The binder covered a surface of a peptidoglycan endopeptidase from Alphaproteobacteria where loops and strands meet a helical segment, and where hydrophobic and aromatic side chains lie among charged ones. All structures and binding effects described here were computed, and none was measured.

Target sequence: MRCGLAAAGAARALVGARFRLHGRDPATGLDCVGVAACALGRKVPGDYALRTGDADRAASRIAAAGLARVAAGRPGDVVLMRVGPAQLHLGVLIEGGMVHADAGLRRVVERPGPPGWPVIGCFRPQAEE

Starting binder sequence: MLTLEELVNEVLKEVKEKATNYDESYIIITEGIKYLIKQGFDIDEIFDAFMDVYSDMNFKFEYLNPFAIMDIFMEFIEKYLGGEEYQ

This is the structural model for those sequences.
């Protein structure tokens, strides 16, 4: 399990992996949950709450999984975004940007600067420490 | 004989012309996916074709975006392809 700069570095290492629906393995492809899970080295919830577009439920589910909600994001945090009326999305914050699985580009990409979609919240992995 | 991309274009044109909400868009696309599976295309190549044709149409769908299309496909896999068997 990784957090902070280690998680951000792991996320950046995923750039270039293929996108795959329900993908959890960078060798065969990743979706947005898969990018977060690989970067953190743990499971990340999102299968049902993300697809309903219910932001409060998604945030509660992520927090209940031990990714503490934080007031301001930093490298290694998972960011939850609203990307359509009923659509939510995850990314991993890095220095100067975000890594996420881009379904339109069919690749894991680095997006420089702010995430580009309204941020619902940022969630920090809880290390054993 | 129509190509995969031409068939997908017909599905998205039907969404453009007939769908009045997300649920109708979902139904049209789901039925399109079922038809394309029966024609012998696999779910991954169908998804790629949808994303390519959606982009090429350069039309702002009121109820679809790339994330909505992704969501429809993810639900299709879970509901009709058993999730684990897809992988």
């Amino acid at each position: 399990m990784r957090c902070g700069l280690a998680a951000a570095g792991a996320a950046r290492a995923l750039v270039g992996a293929r996108f795959r629906l329900h993908g959890r393995d960078p060798a065969t492809g990743l979706d947005c949950v898969g990018v977060a899970a690989c970067a953190l080295g743990r499971k990340v919830p999102g299968d049902y709450a993300l697809r309903t577009g219910d932001a409060d439920r998604a945030a509660s589910r992520i927090a209940a999984a031990g990714l503490a909600r934080v007031a301001a994001g930093r490298p290694g945090d998972v960011v939850l975004m609203r990307v359509g009326p009923a659509q939510l999305h995850l990314g991993v914050l890095i220095e100067g940007g975000m890594v996420h699985a881009d379904a339109g580009l069919r690749r894991v990409v680095e997006r420089p600067g702010p995430p580009g979609w309204p941020v619902i919240g940022c969630f920090r992995p809880q290390a054993e420490e | 004989m129509l190509t995969l991309e031409e068939l997908v274009n017909e599905v998205l044109k039907e969404v453009k012309e007939k769908a009045t909400n997300y649920d109708e868009s979902y139904i049209i696309i789901t039925e399109g996916i079922k038809y394309l599976i029966k024609q012998g295309f696999d779910i991954d190549e169908i998804f790629d074709a949808f994303m390519d044709v959606y982009s090429d149409m350069n039309f702002k769908f009121e109820y679809l975006n790339p994330f909505a299309i992704m969501d429809i496909f993810m639900e299709f896999i879970e509901k009709y392809l058993g999730g684990e068997e897809y992988q």

The 87-residue minibinder made contact mainly through its third and fourth helices. Helix 3 faced the target's Phe19, Arg20, Leu21, Ala103 and Arg106, while helix 4 ran from the target's Val83, Gln87, His89 and Trp117 to its Leu21, His22 and Arg51. Each design was made from, and compared with, the best one so far, called the baseline. Mutations always refer to the binder.

The first design combined Met51 to Thr with Phe67 to Ile and was predicted to bind far worse. In helix 3, Met51 had rested against the target's Ala103; in helix 4, Phe67 had lain against the target's Val83, Gln87, His89 and Trp117. The mutant could not be placed reliably, so its contacts are unknown. Shrinking both side chains may have removed too much packing, but their effects could not be separated.

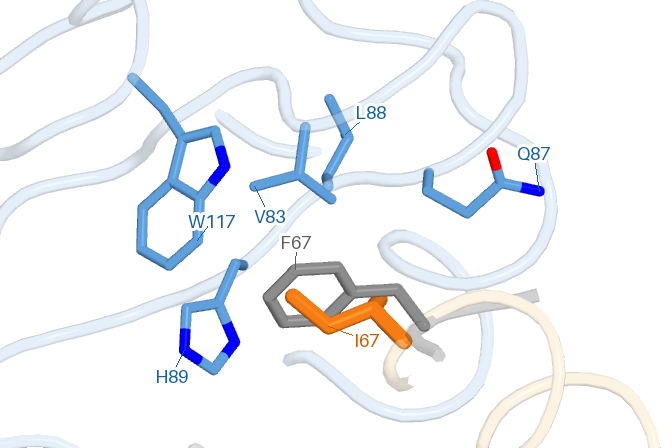
Phe67 to Ile beside the target's Val83, Gln87, His89 and Trp117, with the old side chain gray, the new one orange and target residues blue. Here and below, any dashes link polar atoms that lie close in one sampled model; the text counts only contacts that most of the models share.

Changing Asp52 to Trp and Asn65 to Thr had a negative predicted effect. Asp52, in helix 3, had formed a salt bridge with the target's Arg106, which Trp only grazed. The loop residue Asn65 had hydrogen-bonded to the backbone of the target's Val83, whereas Thr found no lasting partner. The binder's Asp48 and Ala68 also lost contacts. Either missing polar link could have contributed.

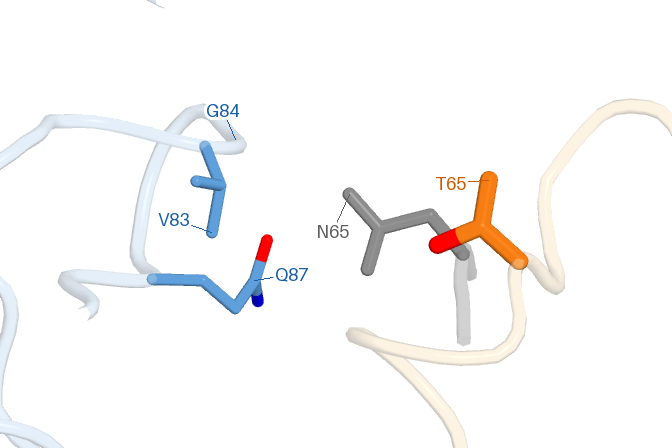
Asn65 to Thr near the target's Val83, Gly84 and Gln87.

With Phe67 to Tyr, the design was predicted to bind better and became the baseline. Tyr kept the ring's contacts with the target's Val83, Gln87, His89 and Trp117 and also reached its Ala103. Nearby, the binder's Pro66 settled against the target's Ala103 and Gly104, and the binder's Phe47 met the target's Arg106. The added hydroxyl probably extended an already well-fitted ring toward the polar backbone at the edge of its site.

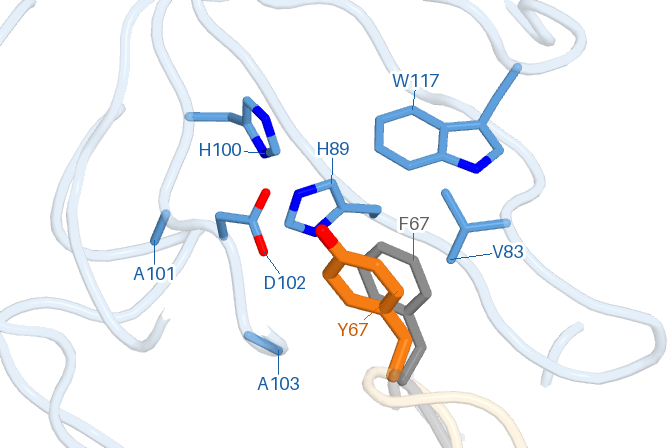
Phe67 to Tyr among the target's Val83, His89, Ala103 and Trp117.

Met74 to Ala was predicted to bind far worse. From helix 4, Met had packed against the target's Leu21, His22 and Asp31, while Ala offered only a backbone hydrogen bond to His22. The binder's Met70 and Glu75 picked up contacts, but these apparently could not compensate for the space left by a long, flexible side chain.

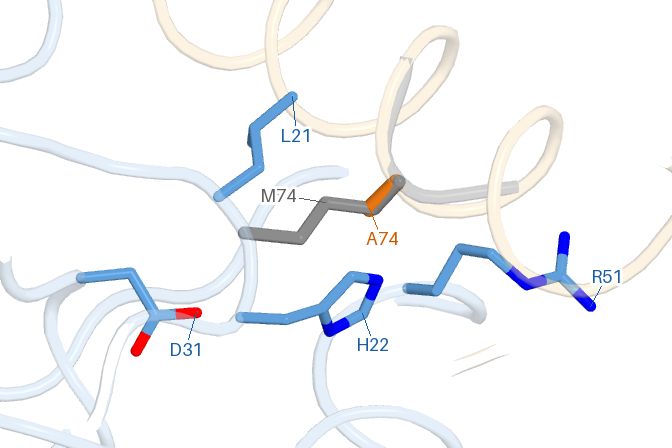
Met74 to Ala beside the target's Leu21, His22, Asp31 and Arg51.

Tyr22 to Phe, in helix 2, left predicted binding about the same. Tyr had only brushed the target's Gln87 and Phe made no steady contact, so the hydroxyl seemed to contribute little.

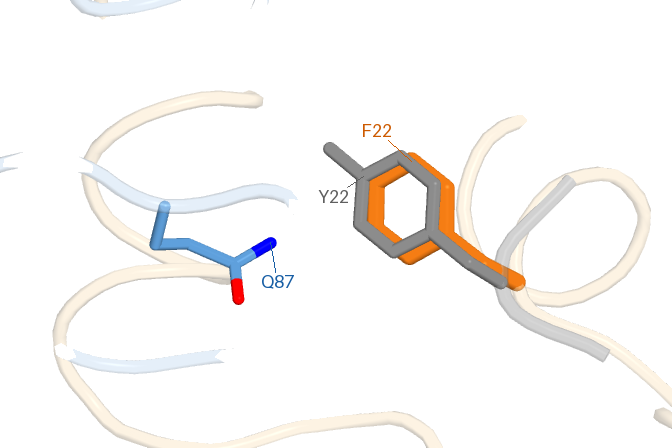
Tyr22 to Phe near the target's Gln87.

The predicted effect of Ile77 to Glu was negative. This helix 4 residue had packed against the target's Leu21 and His22, and Glu replaced that packing with a hydrogen bond to His22. The binder's Phe47 and Tyr86 also lost contact with the target's Arg106 and Arg20, respectively. A carboxylate is costly to strip of water and was probably a poor cover for leucine.

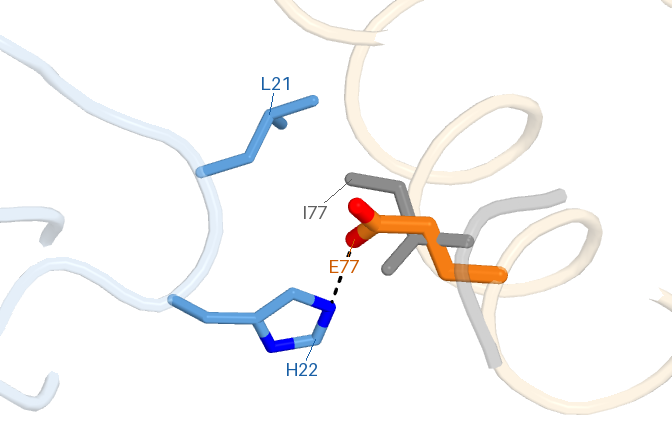
Ile77 to Glu beside the target's Leu21 and His22.

A design carrying Met51 to Ile and Gly83 to Val was predicted to bind far better, and both mutations entered the baseline. Met51, by then lying against the target's Arg106, gave way to an Ile that touched both Arg106 and Gly104. In the binder's C-terminal loop, Gly83 had made no steady contact, whereas Val packed on the target's His22. The added nonpolar contact plausibly outweighed a lost backbone hydrogen bond between the binder's Asp48 and the target's Arg106, although neither mutation could be credited alone.

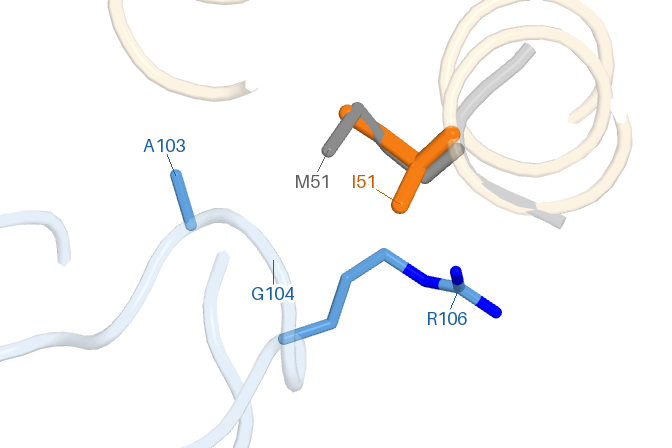
Met51 to Ile beside the target's Ala103, Gly104 and Arg106.

Glu78 to Thr, in helix 4, had an essentially neutral predicted effect. Glu had packed on the target's His22 and formed a salt bridge with its Arg51; Thr merely skimmed these residues and the target's Tyr48. The bridge seemed dispensable, as ion pairs can be when water competes for both partners.

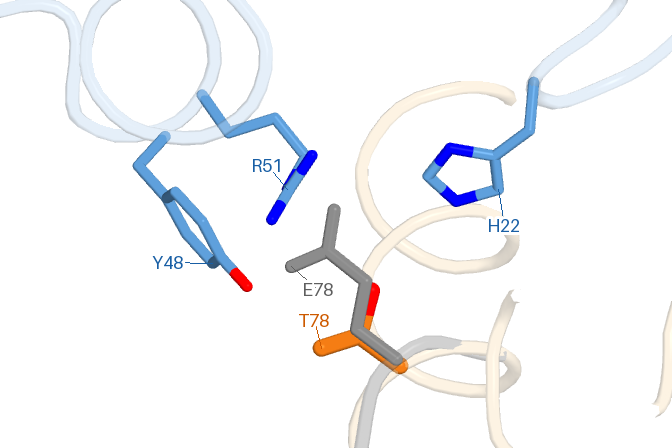
Glu78 to Thr near the target's His22, Tyr48 and Arg51.

Together, Asp44 to Trp and Asp71 to Trp were predicted to bind far worse. In helix 3, position 44 traded a salt bridge with the target's Arg20 for packing on Arg20 and Leu21. In helix 4, position 71 went from touching the target's Arg51 to also meeting Leu50 and Gln87 and hydrogen-bonding to the Leu88 backbone. The binder's Tyr67, Met74 and Tyr86 each lost some packing, though other residues gained contacts. The bulky rings may have disturbed the fit, and two negative charges had been removed from beside arginines.

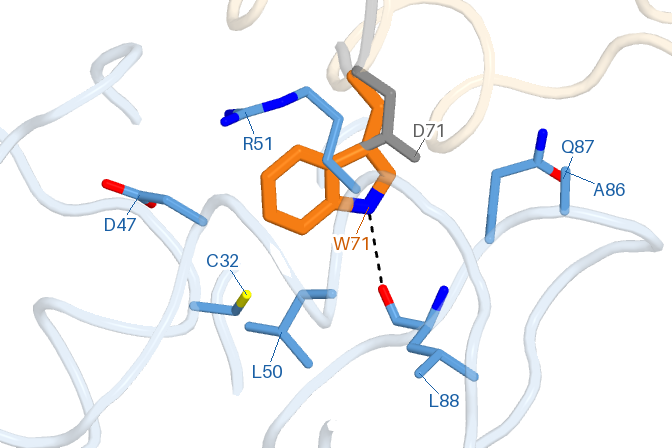
Asp71 to Trp among the target's Leu50, Arg51, Gln87 and Leu88.

Predicted binding was about unchanged by Glu78 to Met. The packing on the target's His22 and the salt bridge to its Arg51 gave way to a glancing contact with Arg51. As with Thr, little seemed to depend on a charge here.

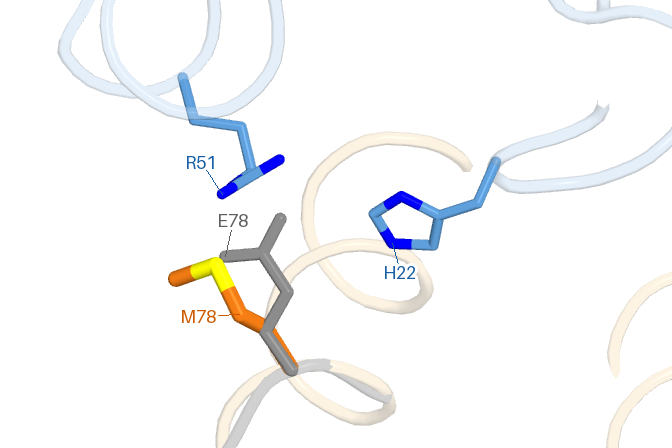
Glu78 to Met near the target's His22 and Arg51.

Gln39 to Leu, in helix 2, was predicted to bind about as well as the baseline. Neither side chain engaged the target. The binder's Glu78 came close to the like-charged Asp47 of the target without evident cost.

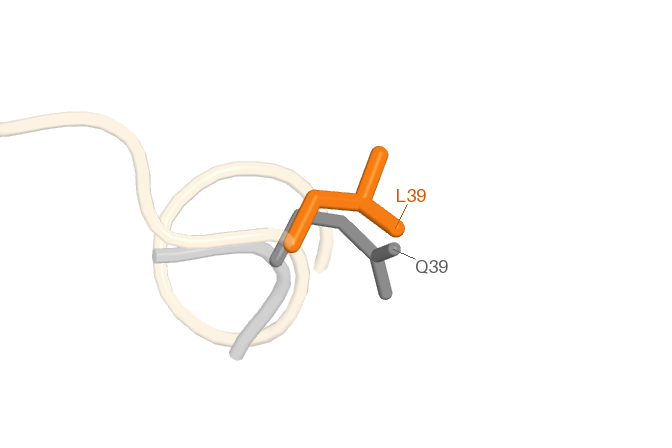
Gln39 to Leu, with no target residue near enough to be drawn.

Pairing Tyr22 to Asp with Asp44 to Glu gave a negative predicted effect. Position 22 shifted its faint contact from the target's Gln87 to Pro85 and Ala86, and Glu44 preserved the salt bridge with the target's Arg20. These contacts did not explain the decline.

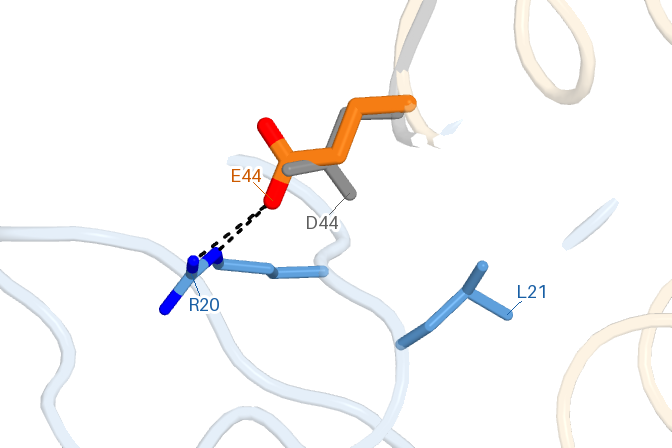
Asp44 to Glu beside the target's Arg20 and Leu21.

Glu62 to Asp made no appreciable difference to predicted binding. This loop position kept its charge and had no steady contact with the target in either form.

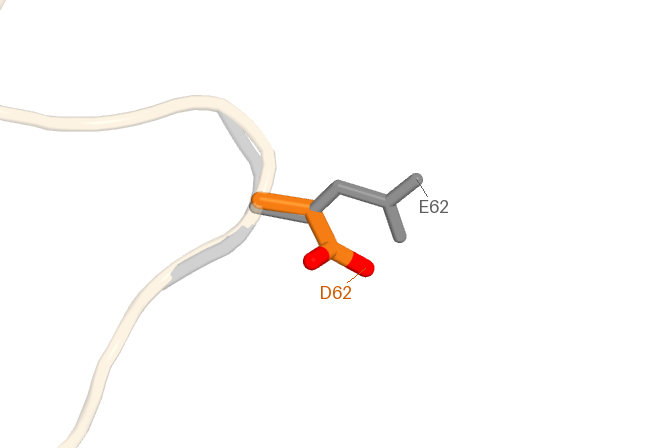
Glu62 to Asp, with no target residue close enough to show.

For Glu75 to Pro, the predicted effect was strongly negative. Glu had scarcely reached the target's Arg51, and Pro packed against it. However, the binder's Met70 moved from the target's Ala103 toward Leu21, and the binder's Tyr86 lost its hold on the target's Arg20 and Leu21. Proline cannot donate the backbone hydrogen bond a helix needs, so it probably distorted helix 4.

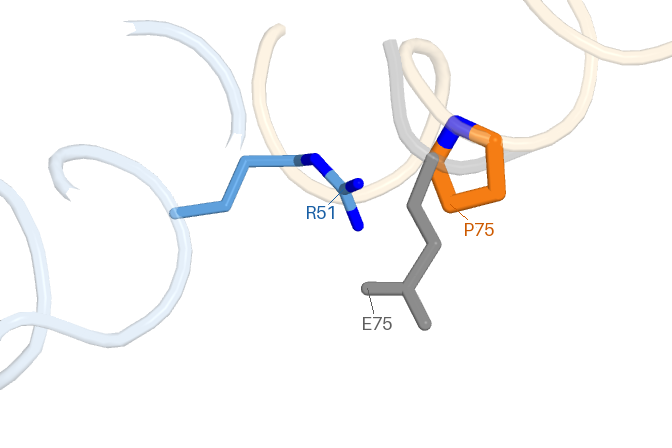
Glu75 to Pro beside the target's Arg51.

The design with Met74 to Tyr and Val83 to Ser was predicted to bind worse. Tyr74 still packed on the target's Leu21, His22 and Arg51, and it hydrogen-bonded to Asp31 instead of packing on it, but the backbone hydrogen bond to His22 was gone. Ser83 gave up the contact Val had made with the target's His22, and the binder's Phe47, Met70 and Glu78 also lost packing. A rigid ring at 74, a small polar residue at 83, or both may have loosened the fit.

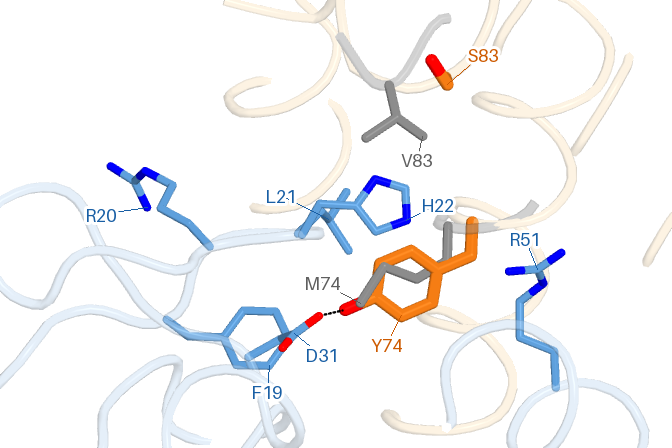
Met74 to Tyr and Val83 to Ser, shown with the target's Leu21, His22, Asp31 and Arg51.

Phe61 to Lys with Met70 to Glu was predicted to bind about the same. Loop position 61 stayed clear of the target. In helix 4, Glu70 retained Met's packing on the target's Phe19 and Ala103 and formed a salt bridge with its Arg51, but sat near the like-charged Asp31. The binder's Tyr22 gained contacts, while its Tyr67 and Asp71 lost some, including a hydrogen bond from Tyr67 to the backbone of the target's Ala103. Gains and losses may have balanced.

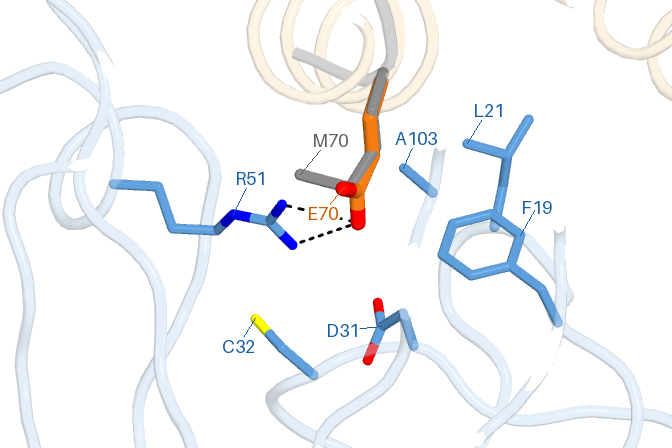
Met70 to Glu among the target's Phe19, Asp31, Arg51 and Ala103.

Tyr22 to Phe combined with Met70 to Glu had a roughly neutral predicted effect. Phe22, like Tyr, just brushed the target's Gln87. Glu70 again packed on the target's Phe19 and Ala103 near Asp31, this time without the salt bridge. The binder's Tyr67 lost its hydrogen bond to the target's Ala103, while the binder's Asp71 gained one to the target's Gln87. The tolerance at position 70 therefore seemed to owe more to preserved packing than to ion pairing.

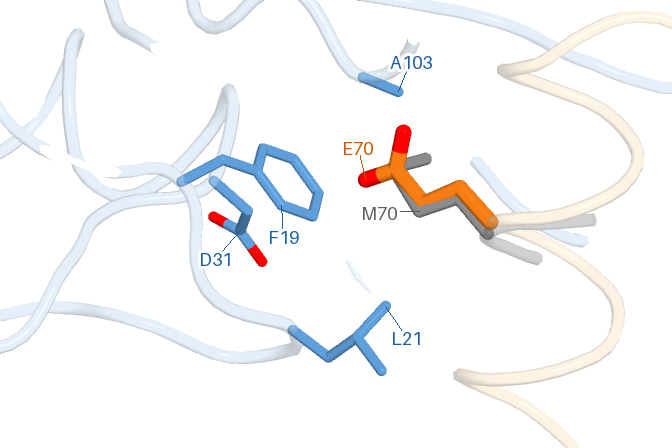
Met70 to Glu beside the target's Phe19, Leu21, Asp31 and Ala103.

Tyr26 to Ala, in helix 2, left predicted binding much as it was. Neither residue made steady contact with the target, which probably explains why so large a truncation was tolerated.

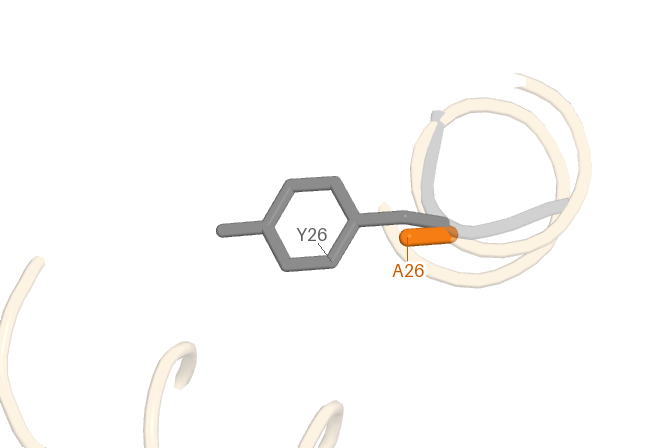
Tyr26 to Ala, with no target residue nearby to draw.

With Ala68 to Phe and Glu75 to Ser, both in helix 4, the design was predicted to bind far worse. Phe68 packed on the target's Gln87 as Ala had, and Ser75, like Glu, hardly reached the target's Arg51. Beside them, the binder's Asn65 and Tyr67 lost their hydrogen bonds to the backbone of the target's Val83 and Ala103, respectively, and Tyr67 left the target's Gln87. The larger ring may have displaced its neighbors, though a contribution from Ser75 could not be excluded.

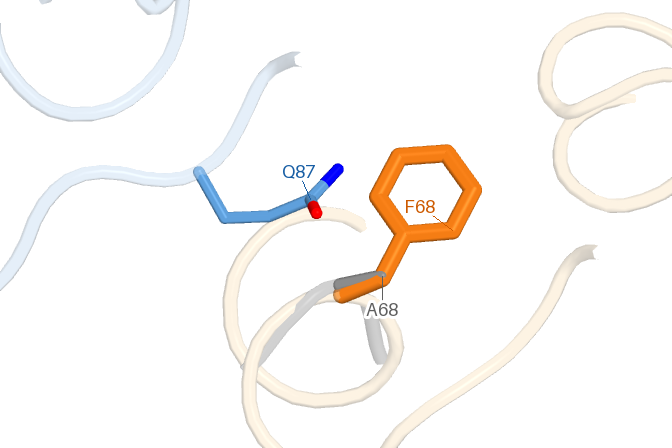
Ala68 to Phe beside the target's Gln87.

The best design overall carried Met51 to Ile, Phe67 to Tyr and Gly83 to Val. It was predicted to bind far better than the starting binder, with a confidently modelled interface.

Final binder sequence: MLTLEELVNEVLKEVKEKATNYDESYIIITEGIKYLIKQGFDIDEIFDAFIDVYSDMNFKFEYLNPYAIMDIFMEFIEKYLGVEEYQ

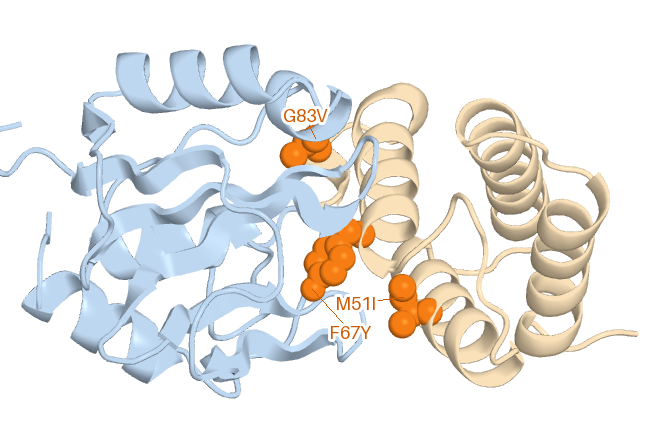
The final complex, with the target pale blue, the binder pale orange and the side chains that differ from the start as orange spheres.

The predictions favored a binder that filled two patches on this target. One took an aromatic residue at binder position 67, with Tyr preferred to Phe, lying against the target's Val83, Gln87, His89 and Trp117 and hydrogen-bonding to its Ala103 backbone. The other, around the target's Leu21 and His22, took nonpolar side chains: the long Met74 and the branched Ile77, accompanied by the binder's Phe47, Phe73 and Tyr86. The binder's Ile51, against the target's Gly104 and Arg106, and its Val83, against the target's His22, were favored as a pair.

The best design also kept Asp44 facing the target's Arg20, Asp48 and Asp52 facing its Arg106, and Asn65 bonded to its backbone, although none was tested alone. Binder position 78 did not need its salt bridge, position 70 accepted Glu when packing was preserved, and the changes at 26, 39, 61 and 62 mattered little. The predictions argued against truncating Met74, putting a negative charge at 77 or placing proline in the middle of helix 4. On the weaker evidence of paired mutations, they also disfavored bulky rings at 44, 52, 68 and 71, even where these made new contacts.